# Reading a minibinder interface, one candidate at a time

The starting design is an 81-residue minibinder that rests against its target, a response regulatory domain-containing protein, using its first helix, its third helix and the loop leading into the third.

Target sequence: MSVSKVLVVDDSPAHLENLKNIVSQAGCRVIQASSGTEAVALTKKEKPDLVLMDIVMDDLDGYGACREIMNDETTKDTPVVFVSTKNNRADKLWAEKQGARGLICKPYKDSEIIDVIKKY

Starting binder sequence: QNYDEEELLNPEDRETLLEFTKIRLEDKGISVPLSEEEIRKYAIEKAIEFLREKGIKSFGDLSYDNREELMSKVLEFLKNQ

Structure prediction before any mutation:
Amino acid sequence: MSVSKVLVVDDSPAHLENLKNIVSQAGCRVIQASSGTEAVALTKKEKPDLVLMDIVMDDLDGYGACREIMNDETTKDTPVVFVSTKNNRADKLWAEKQGARGLICKPYKDSEIIDVIKKY
Amino acid sequence: QNYDEEELLNPEDRETLLEFTKIRLEDKGISVPLSEEEIRKYAIEKAIEFLREKGIKSFGDLSYDNREELMSKVLEFLKNQ
Repeated sequence: MSVSKVLVVDDSPAHLENLKNIVSQAGCRVIQASSGTEAVALTKKEKPDLVLMDIVMDDLDGYGACREIMNDETTKDTPVVFVSTKNNRADKLWAEKQGARGLICKPYKDSEIIDVIKKY
Repeated sequence: QNYDEEELLNPEDRETLLEFTKIRLEDKGISVPLSEEEIRKYAIEKAIEFLREKGIKSFGDLSYDNREELMSKVLEFLKNQ
């Protein structure tokens, strides 16, 4: 099944808007969250086909949000892909251990986001 | 918080901690005169101590910042063994 509803998560309004625009241009409905806590709640409520999420956020960070999504039977199958400046080997290992399906490094090309949408 | 050691750092978390520690030693170019099993033992001991001191109930709940602080403490501890 192709991706049609995408949750985008970033506590930076500029980064959130950029990601929203790319996802909308790809023909997907966009749900927005500005925190990890909101991301978990909206994943449960909206059941998006894909979550694109920043790592560093003040409240519950992306790692914590991803872990909560993966620990809930109703949301654990939701693909989560991080979009973050944190992309060293250790960050990639940690993302995998939290259950994320991938990590896109900021700054990114629009095509990297579009390719992830097509993959899921 | 007085969480059980298995809840703080389950067997899978212990493997992740070891791999993370090895990556950080490699990335920083640090050589320690310790076996892999000694590194595992010391990293686990320091991680449990850290989680208890911070009141964090499990390794998986580490924030980015706390993870970075833990790894700094682990590496320093290993260098002094």

Along helix 1, binder T16, E19, F20 and I23 cover a helical stretch of the target comprising R89, A90, L93, W94 and K97, while binder E26 and D27 form salt bridges with target R89. From the loop, binder F59 and L62 lean on target W94. In helix 3, binder Y64 lies against target V56, Y63 and K86, and binder R67 reaches target Y63, D91 and W94. Both chains begin with a D61 and an R67, so watch whose is meant.

All structures and binding changes here are computed predictions, unconfirmed by measurement. Each candidate makes replacements in the best design so far, called the reference, and is compared with it.

## 1. Candidate D27E/D61E/Y64Q

Q: Is D27E/D61E/Y64Q predicted to harm or help the complex?

A: To harm it, so the starting design remains the reference. The model cannot place this candidate reliably. At stake are binder D27's salt bridge with target R89 and binder Y64's broad aromatic contact, while binder D61 only grazes the target. No single replacement can be blamed.

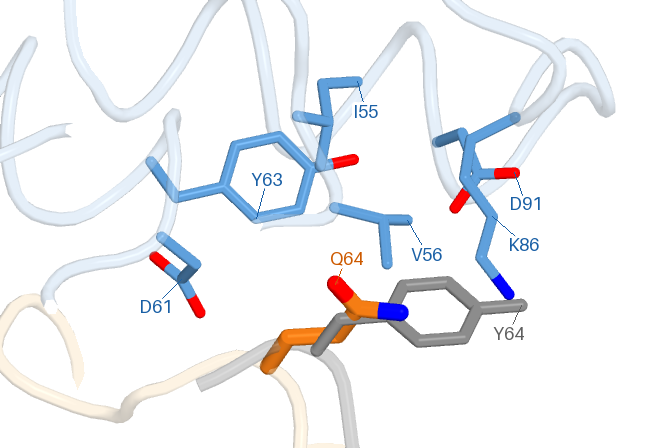
Y64Q near target V56, Y63 and K86, with the old side chain gray, the new one orange and target residues blue. Each close-up shows one of several predicted models, with close polar atoms joined by dashes; the description keeps to bonds found in a majority of the models.

## 2. Candidate G60M

Q: Does G60M make the binder bind the target better?

A: Yes, predicted binding goes up, and this becomes the reference. In the loop, glycine only brushes target R67 and Q98. Methionine makes backbone hydrogen bonds to both and lays its side chain against target W94 and K97. A flexible, nonpolar chain probably fills space that glycine leaves empty.

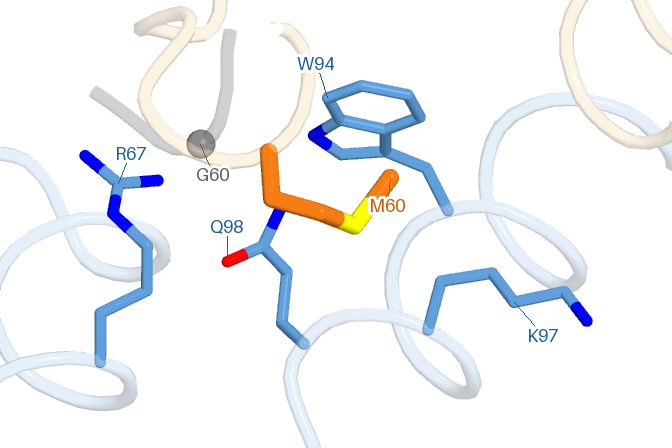
G60M with target R67, W94, K97 and Q98.

## 3. Candidate F20E/L62R/R67K

Q: Is the F20E/L62R/R67K candidate going to bind worse?

A: Yes, far worse by prediction, and it is dropped. No dependable bound arrangement emerges. All three original residues touch target W94, and binder R67 also bonds with target Y63 and D91. Putting charges in place of the nonpolar F20 and L62 plausibly spoils the tryptophan's cover, though the effects cannot be separated.

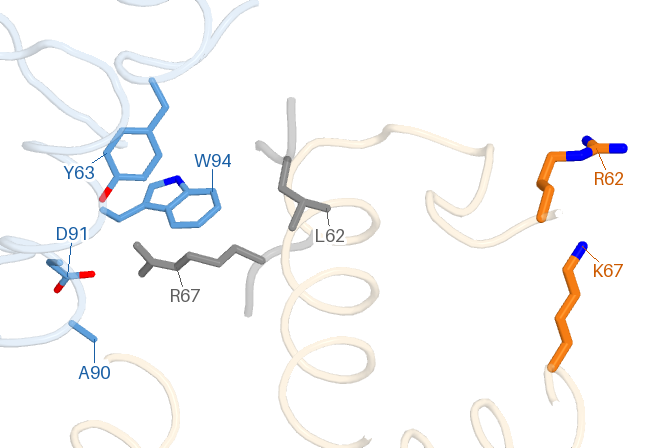
R67K and L62R laid onto the reference's pose, with target Y63, A90, D91 and W94.

## 4. Candidate T16D/D27E/S63R

Q: Should I expect T16D/D27E/S63R to boost binding?

A: No, expect a decline, and the reference stands. Binder D16 gains a salt bridge with target K97 but leaves L93. In the loop, binder R63 hydrogen-bonds to the backbone of target M57, D58 and D59. Meanwhile binder E27 loses the salt bridge with target R89, and binder M60 its bond to target Q98. The new polar contacts apparently fail to repay the losses.

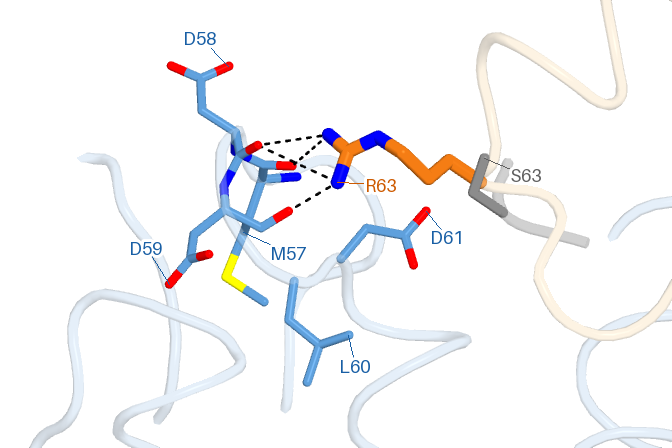
S63R with target M57, D58, D59, L60 and D61.

## 5. Candidate D27M/L62A/S63T

Q: Which direction does predicted binding move with D27M/L62A/S63T?

A: Downward, so it is set aside. Binder M27 touches target N88 but has no charge to pair with R89, and binder A62 scarcely reaches target W94. Binder T63 settles against target D61, while binder M60 loses its bond to target Q98. Any of these losses could contribute.

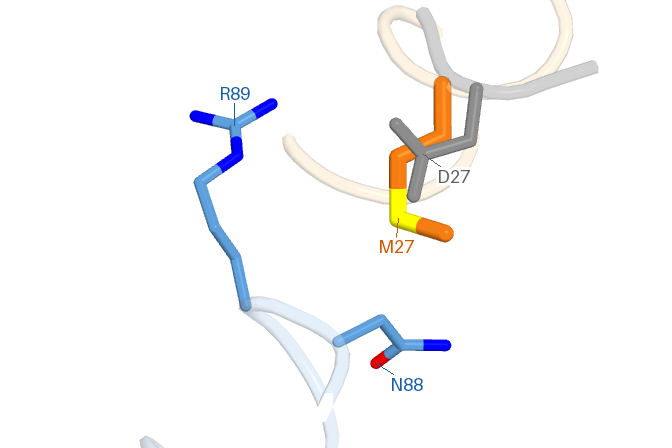
D27M with target N88 and R89.

## 6. Candidate Y64H

Q: Is Y64H predicted to be harmful or helpful?

A: Harmful, and tyrosine stays. Histidine keeps the backbone hydrogen bond to target D61 and still meets target Y63 and K86, but it loses I55 and V56. Binder R67's hydrogen bond to target Y63 also goes. The smaller, more polar ring seems less able to cover this partly nonpolar patch.

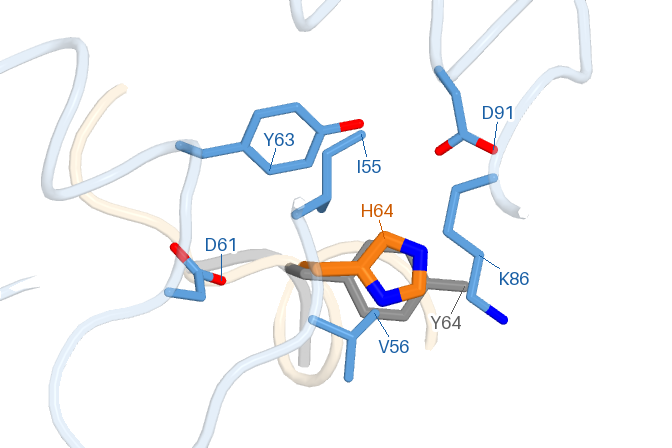
Y64H with target I55, V56, D61, Y63 and K86.

## 7. Candidate L62I

Q: Does L62I improve binding?

A: No, it is modelled to bind worse, and leucine stays. Both side chains touch target W94, but binder M60 loses its hydrogen bond to target Q98. Isoleucine branches closer to the backbone and may nudge the loop, although the contacts explain little.

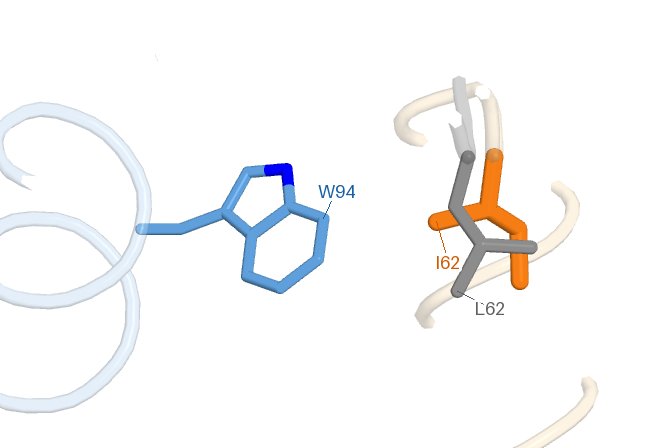
L62I with target W94.

## 8. Candidate L62G

Q: Will the L62G candidate bind worse?

A: Yes, the prediction is far worse, and the reference holds. The model finds no trustworthy placement. Glycine removes the side chain that meets target W94 and makes the loop more flexible. Taken with isoleucine's result, this suggests that both leucine's bulk and its shape matter.

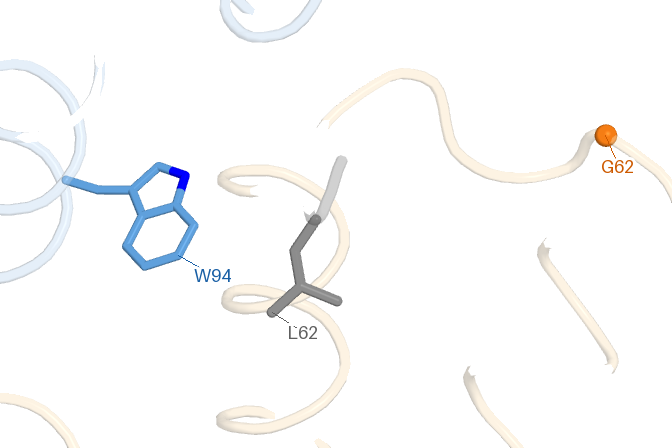
L62G laid onto the reference's pose, with target W94.

## 9. Candidate M60Y

Q: Should I expect a boost from M60Y?

A: No, expect weaker binding, so methionine is kept. Tyrosine rests against target R67 and retains the backbone hydrogen bond there, but gives up target W94, K97 and Q98. A rigid ring apparently cannot follow methionine's path.

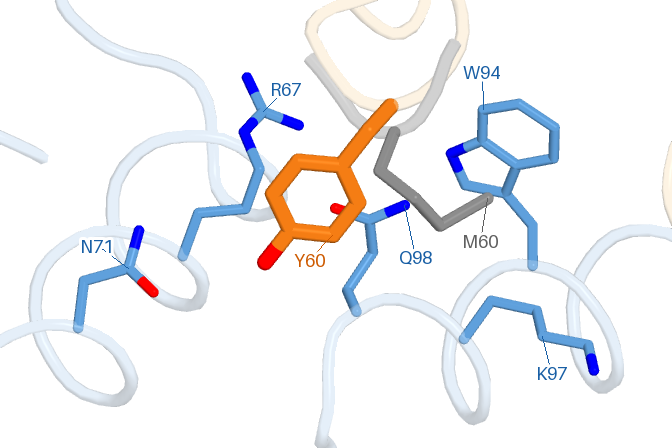
M60Y with target R67, W94, K97 and Q98.

## 10. Candidate R24Y

Q: Which way does computed binding move with R24Y?

A: Upward, and the new reference carries G60M/R24Y. On helix 1, arginine hardly meets target A90, whereas tyrosine sits against it. Binder F20 also gains contact with target L93. An uncharged ring likely suits the small, nonpolar alanine better than a charged chain does.

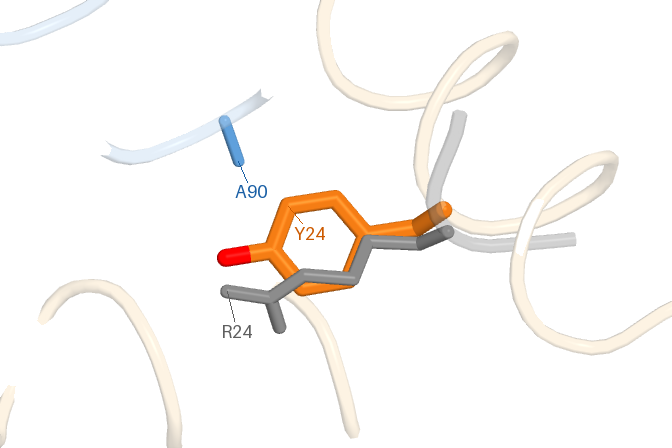
R24Y with target A90.

## 11. Candidate Y64E

Q: Does the model find Y64E harmful or helpful?

A: Very harmful, and it is discarded. Glutamate forms a salt bridge with target K86 but abandons target I55, V56, Y63 and the backbone bond to D61. Binder R67 loses its hydrogen bond to target Y63. The new negative charge also sits near target D91, so repulsion probably compounds the lost packing.

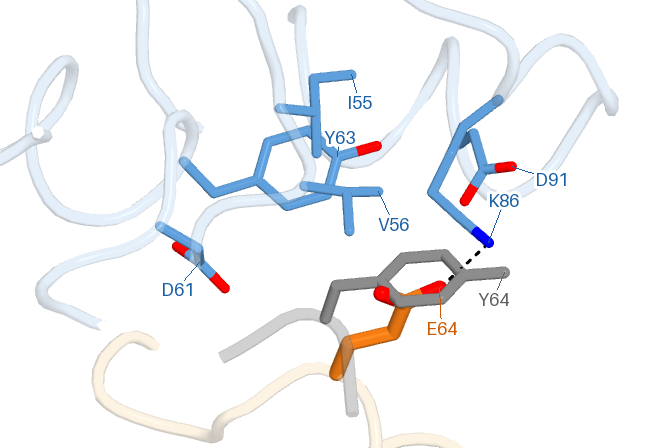
Y64E with target I55, V56, Y63, K86 and D91.

## 12. Candidate M60A

Q: Does M60A make the binder hold on better?

A: No, predicted binding falls, and the reference is unchanged. Alanine loses methionine's packing against target W94 and K97 and the hydrogen bond to Q98. Binder T16 picks up target W94 as binder R67 lets go of it. Like glycine, alanine seems too short for this space.

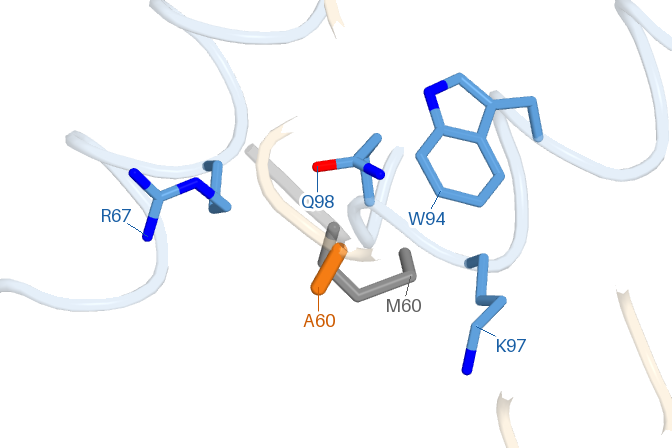
M60A with target R67, W94, K97 and Q98.

## 13. Candidate F20L/I23F/D61Y

Q: Is F20L/I23F/D61Y going to bind worse?

A: No, it is predicted to bind better, and all three replacements enter the reference. On helix 1, binder L20 keeps phenylalanine's contacts with target A90, L93 and W94. Binder F23 extends beyond target R89 to A90 and L93, and binder T16 gains L93 and W94. In the loop, binder Y61 trades aspartate's salt bridge with target R67 for packing and a backbone hydrogen bond. Fuller coverage is a plausible cause, but the credit belongs to the set.

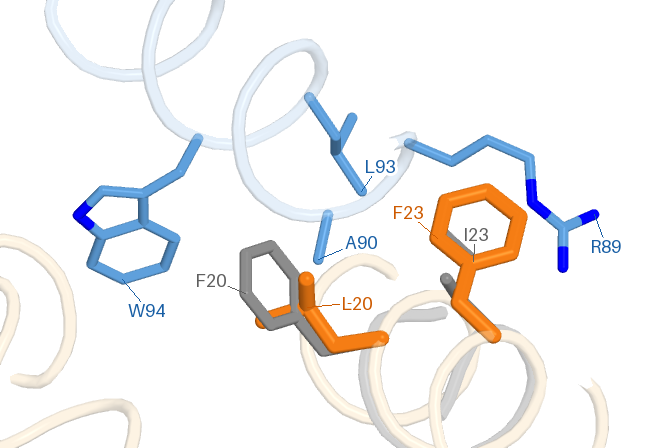
F20L and I23F with target R89, A90, L93 and W94.

## 14. Candidate Y64H

Q: Should I expect Y64H to boost binding in this reference?

A: No, expect a decline, and tyrosine remains. Histidine again misses target I55 and V56. This time binder R67 keeps its hydrogen bond to target Y63, which points to the lost nonpolar contact as the likelier cost.

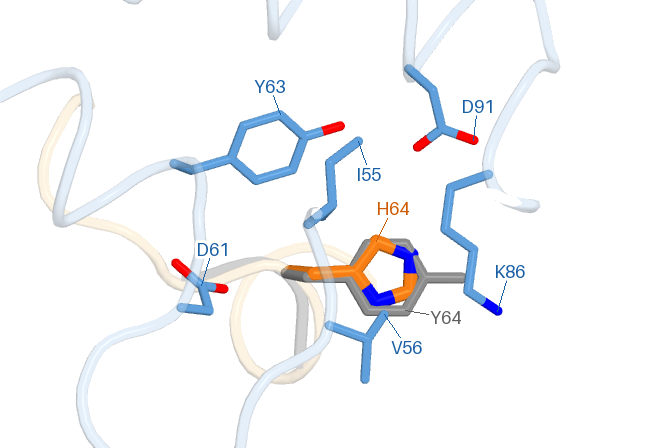
Y64H with target I55, V56, D61, Y63 and K86.

## 15. Candidate S63N

Q: Where does predicted binding go with S63N?

A: It stays about flat, and serine is retained. Both small polar residues merely skim target D61 from the loop, so there is little to gain or lose.

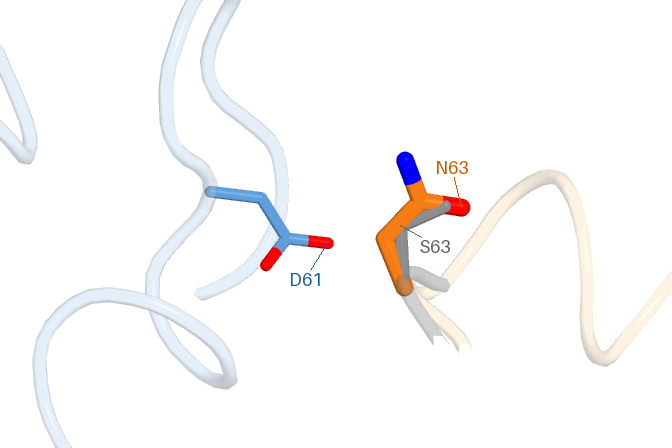
S63N with target D61.

## 16. Candidate P33N

Q: Is P33N predicted to harm or help?

A: Neither; it is roughly neutral and is not adopted. Binder position 33 lies in a loop, where neither proline nor asparagine makes lasting contact with the target.

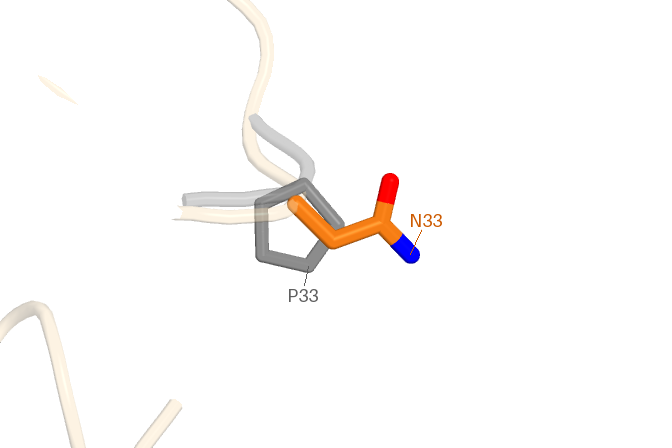
P33N, with no target residue close enough to be drawn.

## 17. Candidate F23Y

Q: Does F23Y strengthen binding?

A: No, computed binding stays about the same, and phenylalanine is kept. Tyrosine still lies against target R89 and L93, though it loses A90. The ring seems to do the work, with the hydroxyl adding no evident partner.

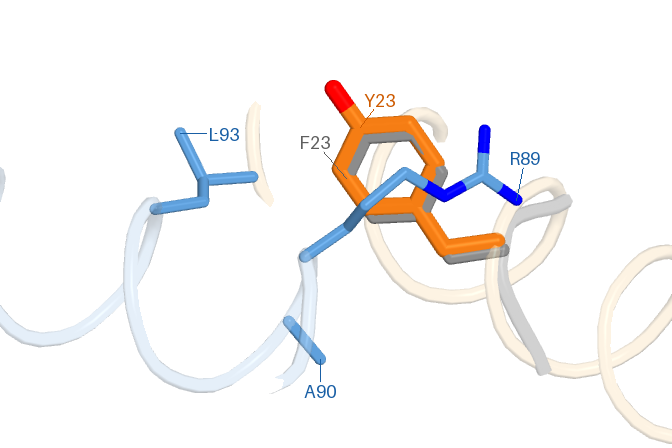
F23Y with target R89, A90 and L93.

## 18. Candidate Y64N

Q: Is the Y64N candidate going to bind worse?

A: Yes, worse in the model, so the reference stands. Like histidine, asparagine holds target D61, Y63 and K86 but falls short of I55 and V56. Binder R67 also ends up near the similarly charged target K86. Reach and nonpolar surface again appear to matter.

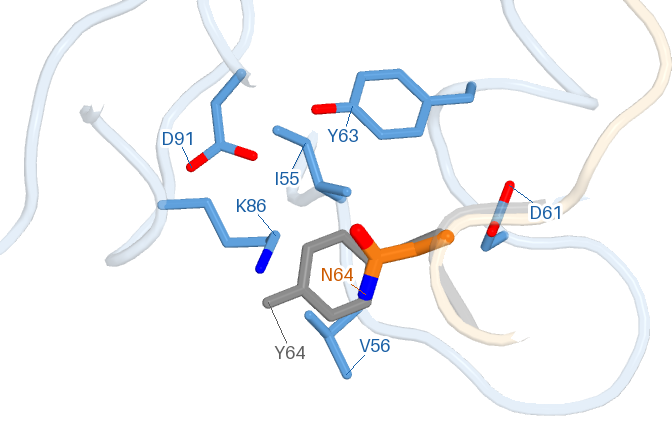
Y64N with target I55, V56, D61, Y63 and K86.

## 19. Candidate S63N/Y64H/R67L

Q: Should I expect S63N/Y64H/R67L to boost binding?

A: No, expect little change, and the reference is kept. Binder N63 still skims target D61, but here binder H64 does reach target I55 and V56. Binder L67 keeps target W94 while giving up Y63, A90 and the D91 salt bridge. Binder E68 gains a salt bridge with target K86, while binder T16 and L62 slip off target L93 and W94, respectively. These changes may offset one another, and histidine's cost evidently depends on its neighbours.

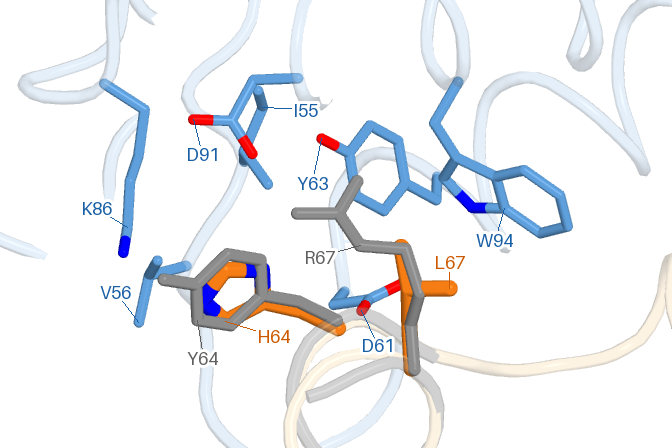
Y64H and R67L with target I55, V56, Y63, K86, D91 and W94.

## What this target wants from a binder

The best design is candidate 13, carrying F20L/I23F/R24Y/G60M/D61Y. It is predicted to bind far better than the start, with a confidently modelled interface.

Final binder sequence: QNYDEEELLNPEDRETLLELTKFYLEDKGISVPLSEEEIRKYAIEKAIEFLREKGIKSFMYLSYDNREELMSKVLEFLKNQ

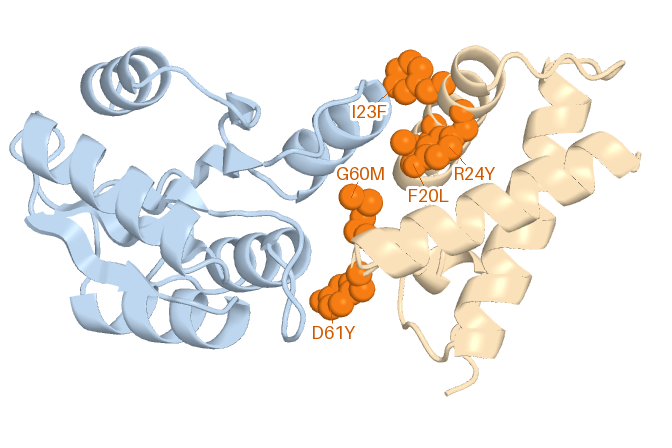
The whole final complex, with the target pale blue, the binder pale orange and side chains that differ from the start as orange spheres.

The predictions favor a largely nonpolar cover over target A90, L93 and W94. Binder helix 1 supplies T16, L20 and aromatic rings at 23 and 24. The loop supplies F59, a long, flexible methionine at 60 and leucine at 62, with Y61 lying against target R67.

In helix 3, the predictions favor tyrosine at binder position 64, large enough to reach target I55 and V56. Binder R67 links target Y63, D91 and W94, though leucine is tolerated there alongside other replacements. Acidic residues line the edge, with binder E12 pairing with target K97 and binder E26 and D27 with target R89. Binder positions 33 and 63 accept asparagine with little predicted effect.

The predictions argue against a tiny residue or tyrosine at binder position 60, glycine or isoleucine at 62, and smaller polar residues alone at 64, especially a negative charge near target D91. Charges at binder positions 20 and 62 look risky, but are tried only in combination. Above all, avoid buying a salt bridge at the price of broad nonpolar contact.